# Designing a minibinder for a Chitinimonas acyl-CoA thioester hydrolase

The target is an acyl-CoA thioester hydrolase from Chitinimonas. The site consists mainly of β-strands, one offering its backbone edge for pairing, and a nearby loop. The binder is a 79-residue minibinder. Every structure and binding outcome here comes from computation rather than experiment.

Target sequence: MTAAPPLTVDVFAMRWGDMDALGHLNNTLYYRFCEEARVNWLARHGWGVALSGGSGPILAASSCQFRQPLVYPCAVRVETFVKQIGNRSFTLAHRLSRDDAPEQTAAEAEAVIVWCDYTSGSALPLPDTLRAQLSGAPA

Starting binder: MEITFTRLSPNRYQVLFERGDTHYSLYIFVLGPKDDDEKESRFEDEALEVLNNFDIPADEIEEILREIMRLYREDQAAQ

Predicted complex (target, then binder):
Amino acid sequence: MTAAPPLTVDVFAMRWGDMDALGHLNNTLYYRFCEEARVNWLARHGWGVALSGGSGPILAASSCQFRQPLVYPCAVRVETFVKQIGNRSFTLAHRLSRDDAPEQTAAEAEAVIVWCDYTSGSALPLPDTLRAQLSGAPA
Amino acid sequence: MEITFTRLSPNRYQVLFERGDTHYSLYIFVLGPKDDDEKESRFEDEALEVLNNFDIPADEIEEILREIMRLYREDQAAQ
Repeated sequence: MTAAPPLTVDVFAMRWGDMDALGHLNNTLYYRFCEEARVNWLARHGWGVALSGGSGPILAASSCQFRQPLVYPCAVRVETFVKQIGNRSFTLAHRLSRDDAPEQTAAEAEAVIVWCDYTSGSALPLPDTLRAQLSGAPA
Repeated sequence: MEITFTRLSPNRYQVLFERGDTHYSLYIFVLGPKDDDEKESRFEDEALEVLNNFDIPADEIEEILREIMRLYREDQAAQ
């Protein structure tokens, strides 16, 4: 029995300059790839940043456990899973690997996303449509 | 434990720490003027709520939160 399929899978090209002095992917870029995956999924589902002045997602916290370094040249595969759906927040889990060796986990990350009124900063209930999309229900 | 505390704006704070091989980043947003007791209480509540999203034992969360609040108070006093 395999785990539930990921919410989305993204593949990003690593550049030579993405490596640090030790010849490995800079740790900050792991977070950037995860952020890009979240932004892509949200935009694809109607929650793009072009929706100004209203409400939307804010990153409240993240974690990352680094297991194996990634070395250029590398296509970085990011699998995104829904870990938890709360009333005003949701938690995504990300598994990063080389695209040509997806069974070998390079890093595991989590992101806690809170839905907020951008003016007041107050947390809001997740929109019903977003909740359905996170749960895997038809759009 | 070493915690990096950074005020990104008057109402937005970044807290970084490591636990074992895991690196944590917290982004806490709280409205209010400097040295407001209610702002401090809201900051503490938000920090605790965010920490509880992770698989961290309760006694360790208490220790981490205590240090975060010490750093918050130092930041507010230095403004």

In the starting model, His23, Ser25 and Tyr27 on the binder's third strand form backbone hydrogen bonds with target Cys64, Ser62 and Ala60, respectively. The end of the binder's first helix rests against target Val112. Each design makes one mutation in the current lead, the best design so far, and is compared with it.

## The paired strand and its flanking loops

Does Asp21Gly make the binder stick better to the target?

Result: Yes, predicted binding improves. Asp21, in the loop before the binder's third strand, lies against target Gln65, whereas glycine only grazes Cys64 and Gln65. Contacts do not explain the gain, though glycine's flexibility may ease the turn. This design becomes the current lead.

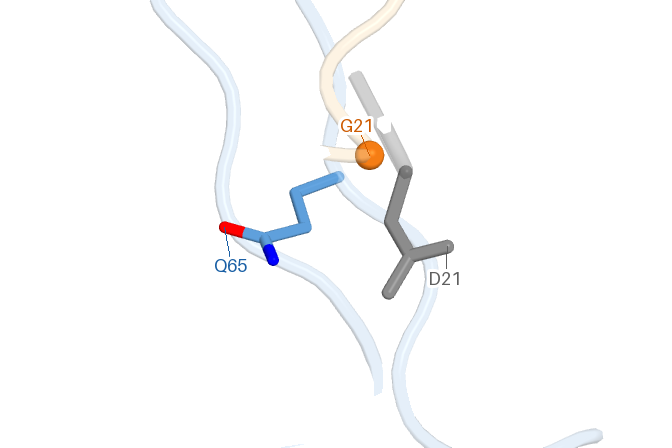
Asp21Gly beside target Gln65, with the old side chain gray, the new one orange and target residues blue. Throughout, dashed lines are the polar contacts of just the one model drawn; some don't hold up in repeat predictions, and the text doesn't count them.

Does Tyr24Leu give a better binder, a worse one or an equivalent one?

Result: A far worse binder, by prediction. Tyr24, on the binder's paired strand, rests on target Ser63. With leucine, no reliable binding arrangement emerges, suggesting that a branched aliphatic group cannot replace the broad ring.

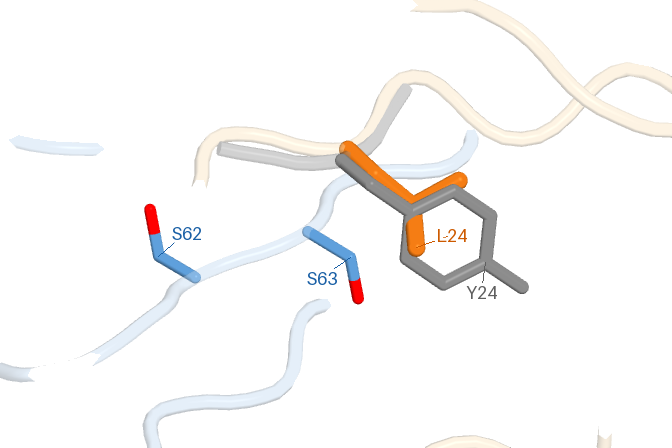
Tyr24Leu with target Ser62 and Ser63.

Would Leu26Lys hurt the binder's hold on the target?

Result: Yes, it is predicted to hurt badly. Leu26, on the same strand, only brushes target Ala60 and Ala61, yet the lysine design cannot be placed with confidence. A charge may be costly in these nonpolar surroundings.

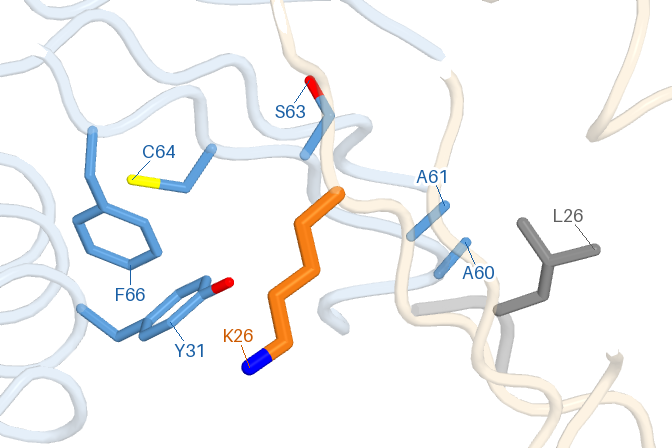
Leu26Lys overlaid on the current lead's pose, near target Ala60, Ala61, Ser63 and Cys64.

Is Leu26Phe tolerated without loss of affinity?

Result: No, predicted affinity drops sharply. Leucine's light contact with the two target alanines gives way to an uncertain pose. Phenylalanine is nonpolar, so charge alone cannot explain this position's sensitivity, and shape probably matters.

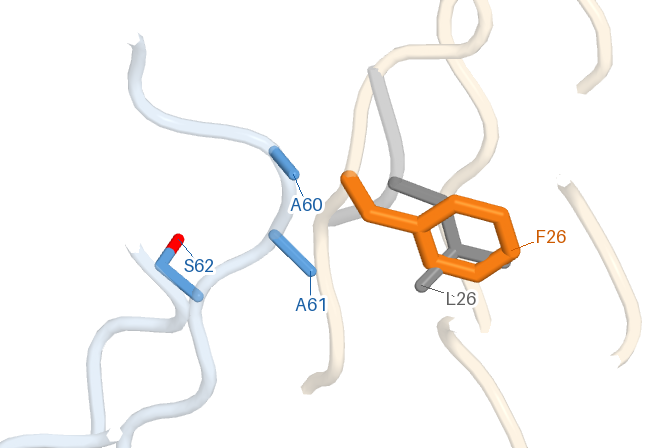
Leu26Phe overlaid on the current lead's pose, with target Ala60, Ala61 and Ser62.

How would you characterise the outcome of Leu31Phe?

Result: Essentially unchanged binding in the model. In the loop after the binder's paired strand, leucine touches target Ser120, while phenylalanine touches Gly121. One contact seems to substitute for the other, and the current lead keeps Leu31.

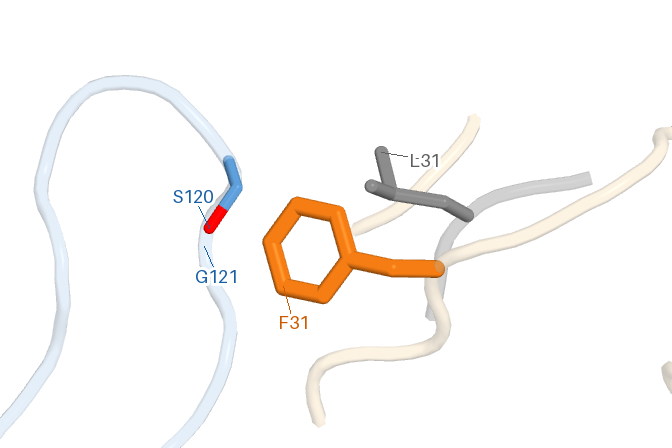
Leu31Phe beside target Ser120 and Gly121.

## The helix end and the neighbouring strand

Does Asp55Ala strengthen the binder's grip?

Result: No, predicted binding is much worse. Asp55, in the loop after the binder's first helix, forms a salt bridge with target Lys83, although it also lies near the like-charged Glu110. Alanine leaves the pose unresolved, suggesting that the attraction outweighs the repulsion.

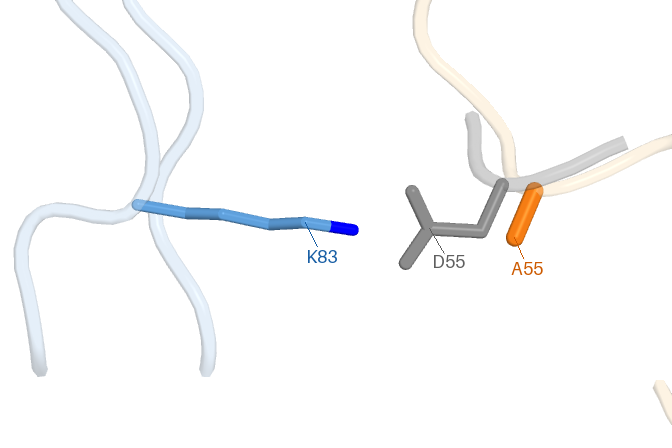
Asp55Ala with target Lys83.

Is the binder better, worse or equivalent with Tyr27Thr?

Result: It is computed to be far worse. Binder Tyr27 lies against target Leu59 and Ala60 and pairs with the Ala60 backbone. Threonine suits strands and has the same backbone groups, yet yields no dependable complex, so the large ring probably supplies needed packing.

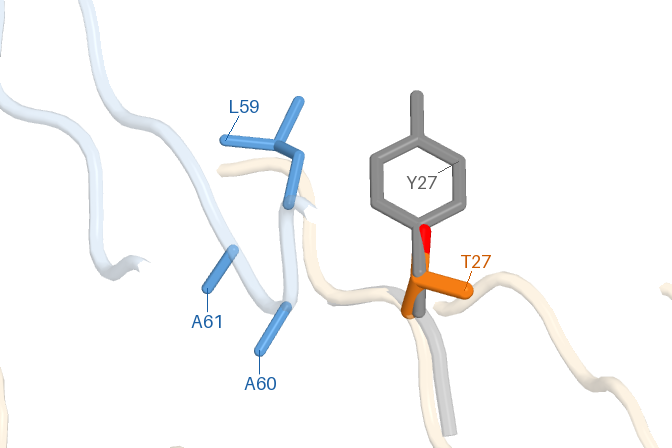
Tyr27Thr overlaid on the current lead's pose, with target Leu59, Ala60 and Ala61.

Would Phe54Leu weaken binding?

Result: Yes, it is predicted to. From the loop after the helix, binder Phe54 covers target Ala61, Ser62, Ser63 and Val112. With leucine the binder's placement becomes doubtful, perhaps because the smaller side chain cannot span this patch.

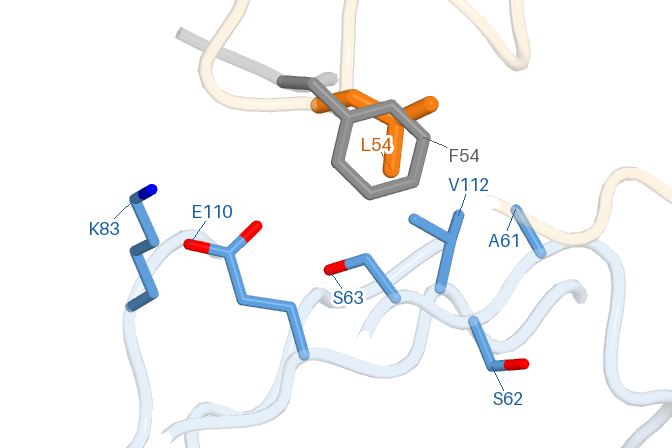
Phe54Leu among target Ala61, Ser62, Ser63, Lys83, Glu110 and Val112.

Can the binder take Leu26Val without losing affinity?

Result: No, the expected loss is large. Leucine's glancing contact with target Ala60 and Ala61 is again replaced by an unreliable pose. Charged, larger and smaller replacements all fare poorly, so Leu26 may support the binder's own fold, something its target contacts cannot establish.

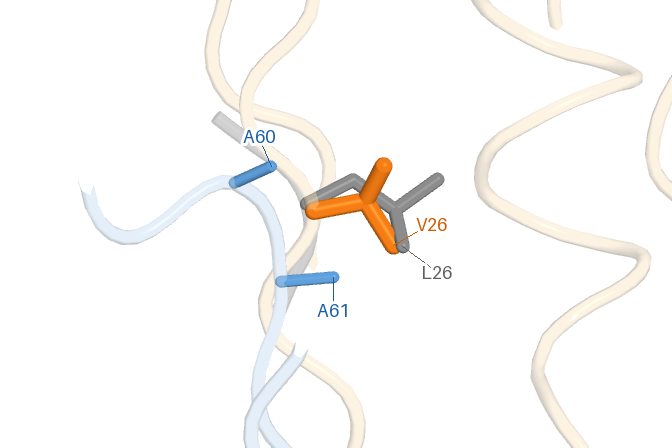
Leu26Val beside target Ala60 and Ala61.

What does Asn53Leu do to binding?

Result: It severely impairs modelled binding. In the current lead, Asn53 at the helix end hydrogen-bonds to target Gln84 and Thr91 and rests on Val112. Leucine is similar in size but lacks the polar amide, which may be why no convincing complex forms.

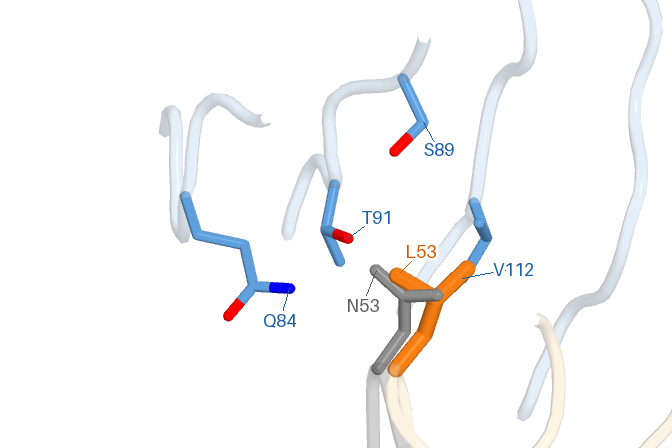
Asn53Leu overlaid on the current lead's pose, with target Gln84, Ser89, Thr91 and Val112.

## The helix face opposite the target's alanines

Does Val50Leu help the binder stick?

Result: Yes, predicted binding improves greatly. Val50, on the binder's first helix, scarcely reaches target Ala60 and Ala61, whereas leucine settles against both. Alanines leave room above a strand, and the longer nonpolar side chain plausibly fills it. The current lead now carries Asp21Gly and Val50Leu.

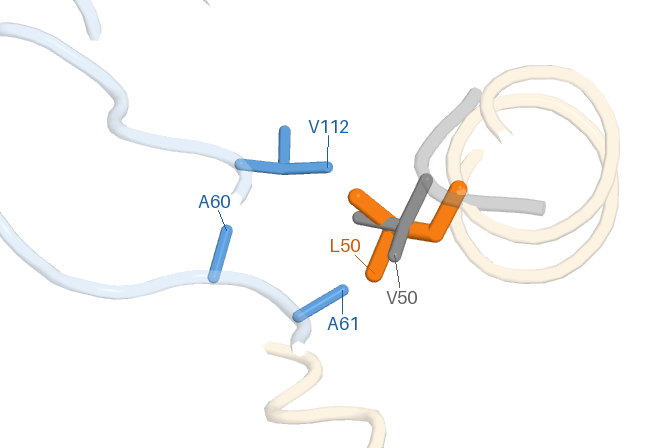
Val50Leu with target Ala60, Ala61 and Val112.

How does Leu50Ile compare: better, worse or equivalent?

Result: Worse, by prediction. Isoleucine only skims the target alanines that leucine covers. The two are isomers, but isoleucine, like valine, branches next to the backbone, so the placement of the bulk appears to matter. Leu50 stays.

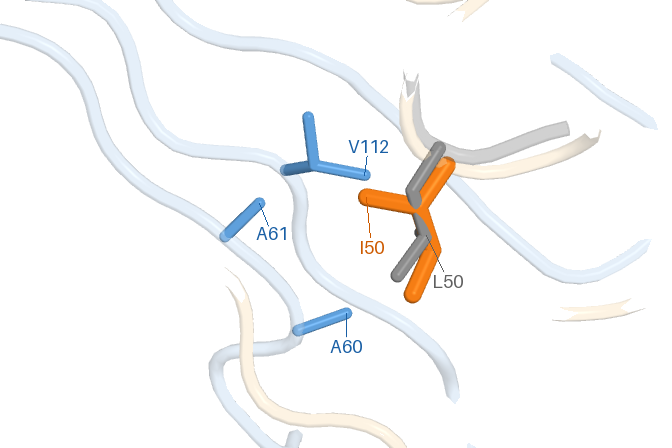
Leu50Ile with target Ala60, Ala61 and Val112.

## Side chains along the paired strand

Would Tyr24Leu hurt binding now that Leu50 is present?

Result: Yes, it is still predicted to hurt greatly. Leucine touches target Ser63 as tyrosine does, but binder Phe54 loses contact with target Val112. The tyrosine ring may therefore help position Phe54.

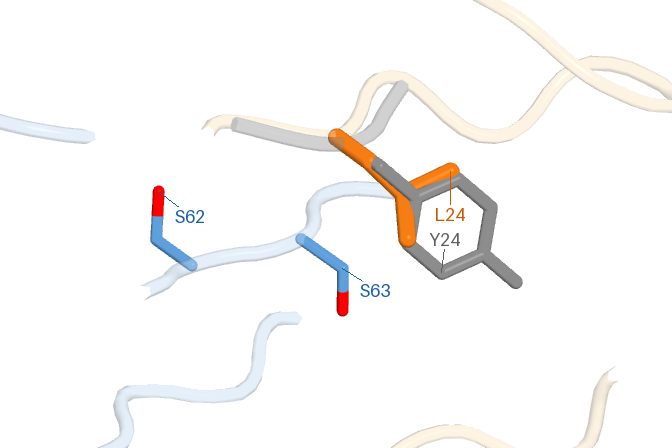
Tyr24Leu in the Leu50 design, with target Ser62 and Ser63.

Is Tyr24Thr tolerated with affinity intact?

Result: No, computed affinity falls. Tyrosine's packing against target Ser63 dwindles to faint contact with Ser62 and Ser63, and binder Phe54 again parts from target Val112. This too suggests a supporting role for the ring.

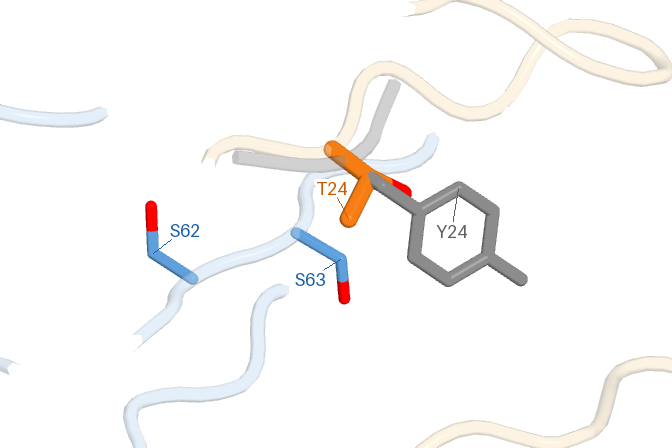
Tyr24Thr beside target Ser62 and Ser63.

How would you describe the effect of Tyr27Phe?

Result: Predicted binding is about the same. Phenylalanine preserves the packing and backbone hydrogen bond with target Ala60 and also reaches Leu59. Taken with the threonine design, this suggests that the ring matters and the hydroxyl is dispensable. The current lead retains Tyr27.

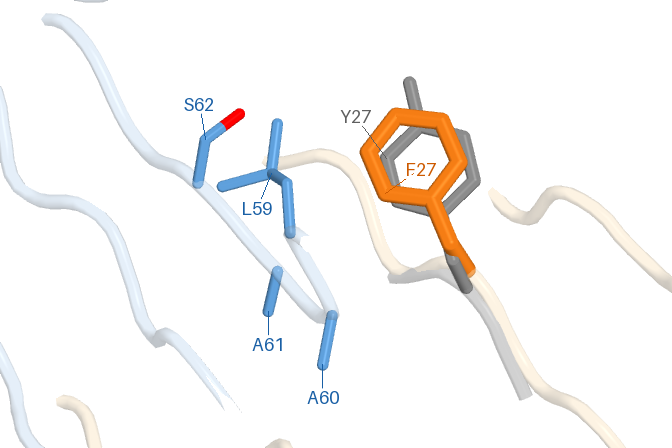
Tyr27Phe with target Leu59, Ala60, Ala61 and Ser62.

Does Phe29Arg make the binder hold on more tightly?

Result: Yes, modelled binding improves. Phe29, on the binder's paired strand, leans on target Gly121, whereas arginine hydrogen-bonds to that residue's backbone. A glycine in a loop offers mostly backbone, which probably suits a long hydrogen-bond donor better than a ring. Phe29Arg joins the current lead.

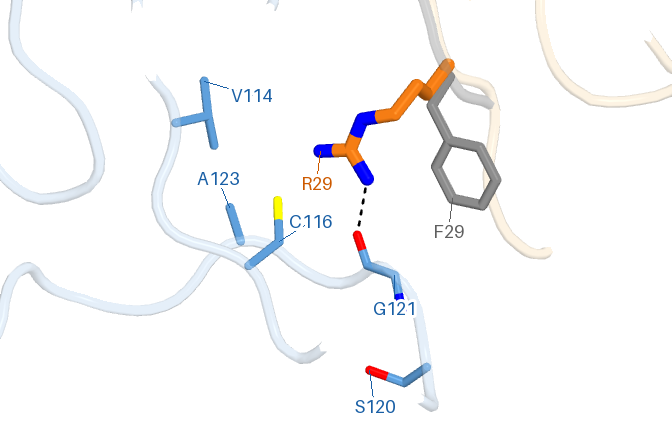
Phe29Arg among target Val114, Cys116, Ser120, Gly121 and Ala123.

Does Tyr24Gly leave the binder better, worse or equivalent?

Result: Far worse in the prediction. Glycine gives up the packing against target Ser63 and only grazes Tyr31, Ser62 and Ser63. The backbones of binder Gly21 and His23 gain hydrogen bonds to target Phe66 and Tyr31, respectively, but binder Phe54 once more loses target Val112. The new bonds apparently cannot repay the lost packing.

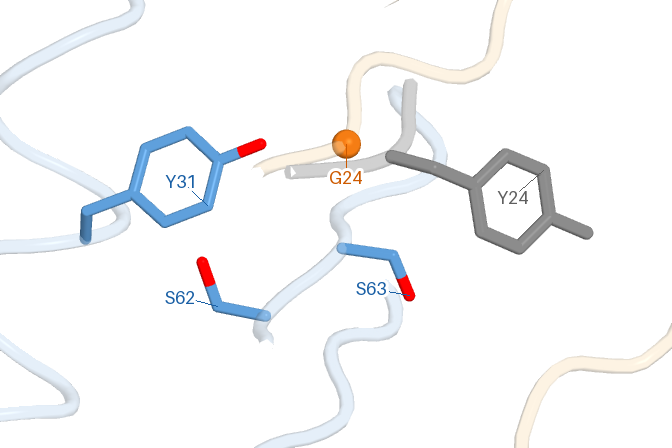
Tyr24Gly with target Tyr31, Ser62 and Ser63.

## The helix end over the target's sheet

Would Asn53Tyr hurt how the binder sticks?

Result: No, little effect is expected. In the current lead, Asn53 simply rests on target Val112. Tyrosine keeps that contact and adds packing and a hydrogen bond with target Ser89, but binder Leu50 loses target Ala61. Gain and loss may cancel, and Asn53 stays.

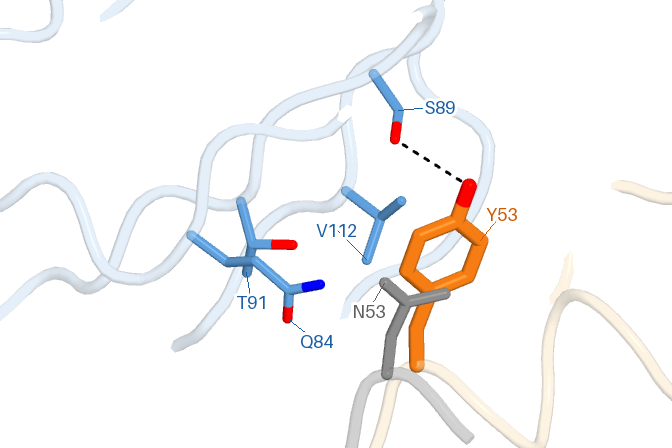
Asn53Tyr with target Gln84, Ser89, Thr91 and Val112.

## The whole interface

The best design combines Asp21Gly, Phe29Arg and Val50Leu. It is predicted to bind far better than the starting binder, and its interface is modelled with confidence.

Final binder: MEITFTRLSPNRYQVLFERGGTHYSLYIRVLGPKDDDEKESRFEDEALELLNNFDIPADEIEEILREIMRLYREDQAAQ

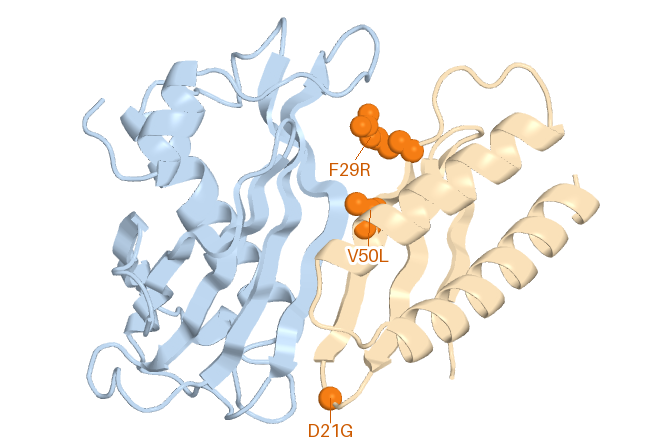
The final complex, with the target pale blue, the binder pale orange and the side chains that differ from the start as orange spheres.

What does this target want from a binder? The predictions favor a strand that pairs with the backbone of target Ala60, Ser62 and Cys64, supported by well-fitted side chains. On the binder, these are leucine at 50 over the target's alanines, phenylalanine at 54 reaching target Val112, tyrosine at 24, leucine at 26, and tyrosine or phenylalanine at 27.

Around that core, they favor glycine at binder position 21, arginine at 29 for the backbone of target Gly121, and aspartate at 55 for target Lys83. Binder position 53 accepts asparagine or tyrosine, both able to hydrogen-bond, and position 31 accepts leucine or phenylalanine.

The predictions argue against removing the binder's rings at 24, 27 or 54, placing β-branched residues at 50, or making 53 or 55 nonpolar. They also discourage replacing Leu26, however little of the target it touches.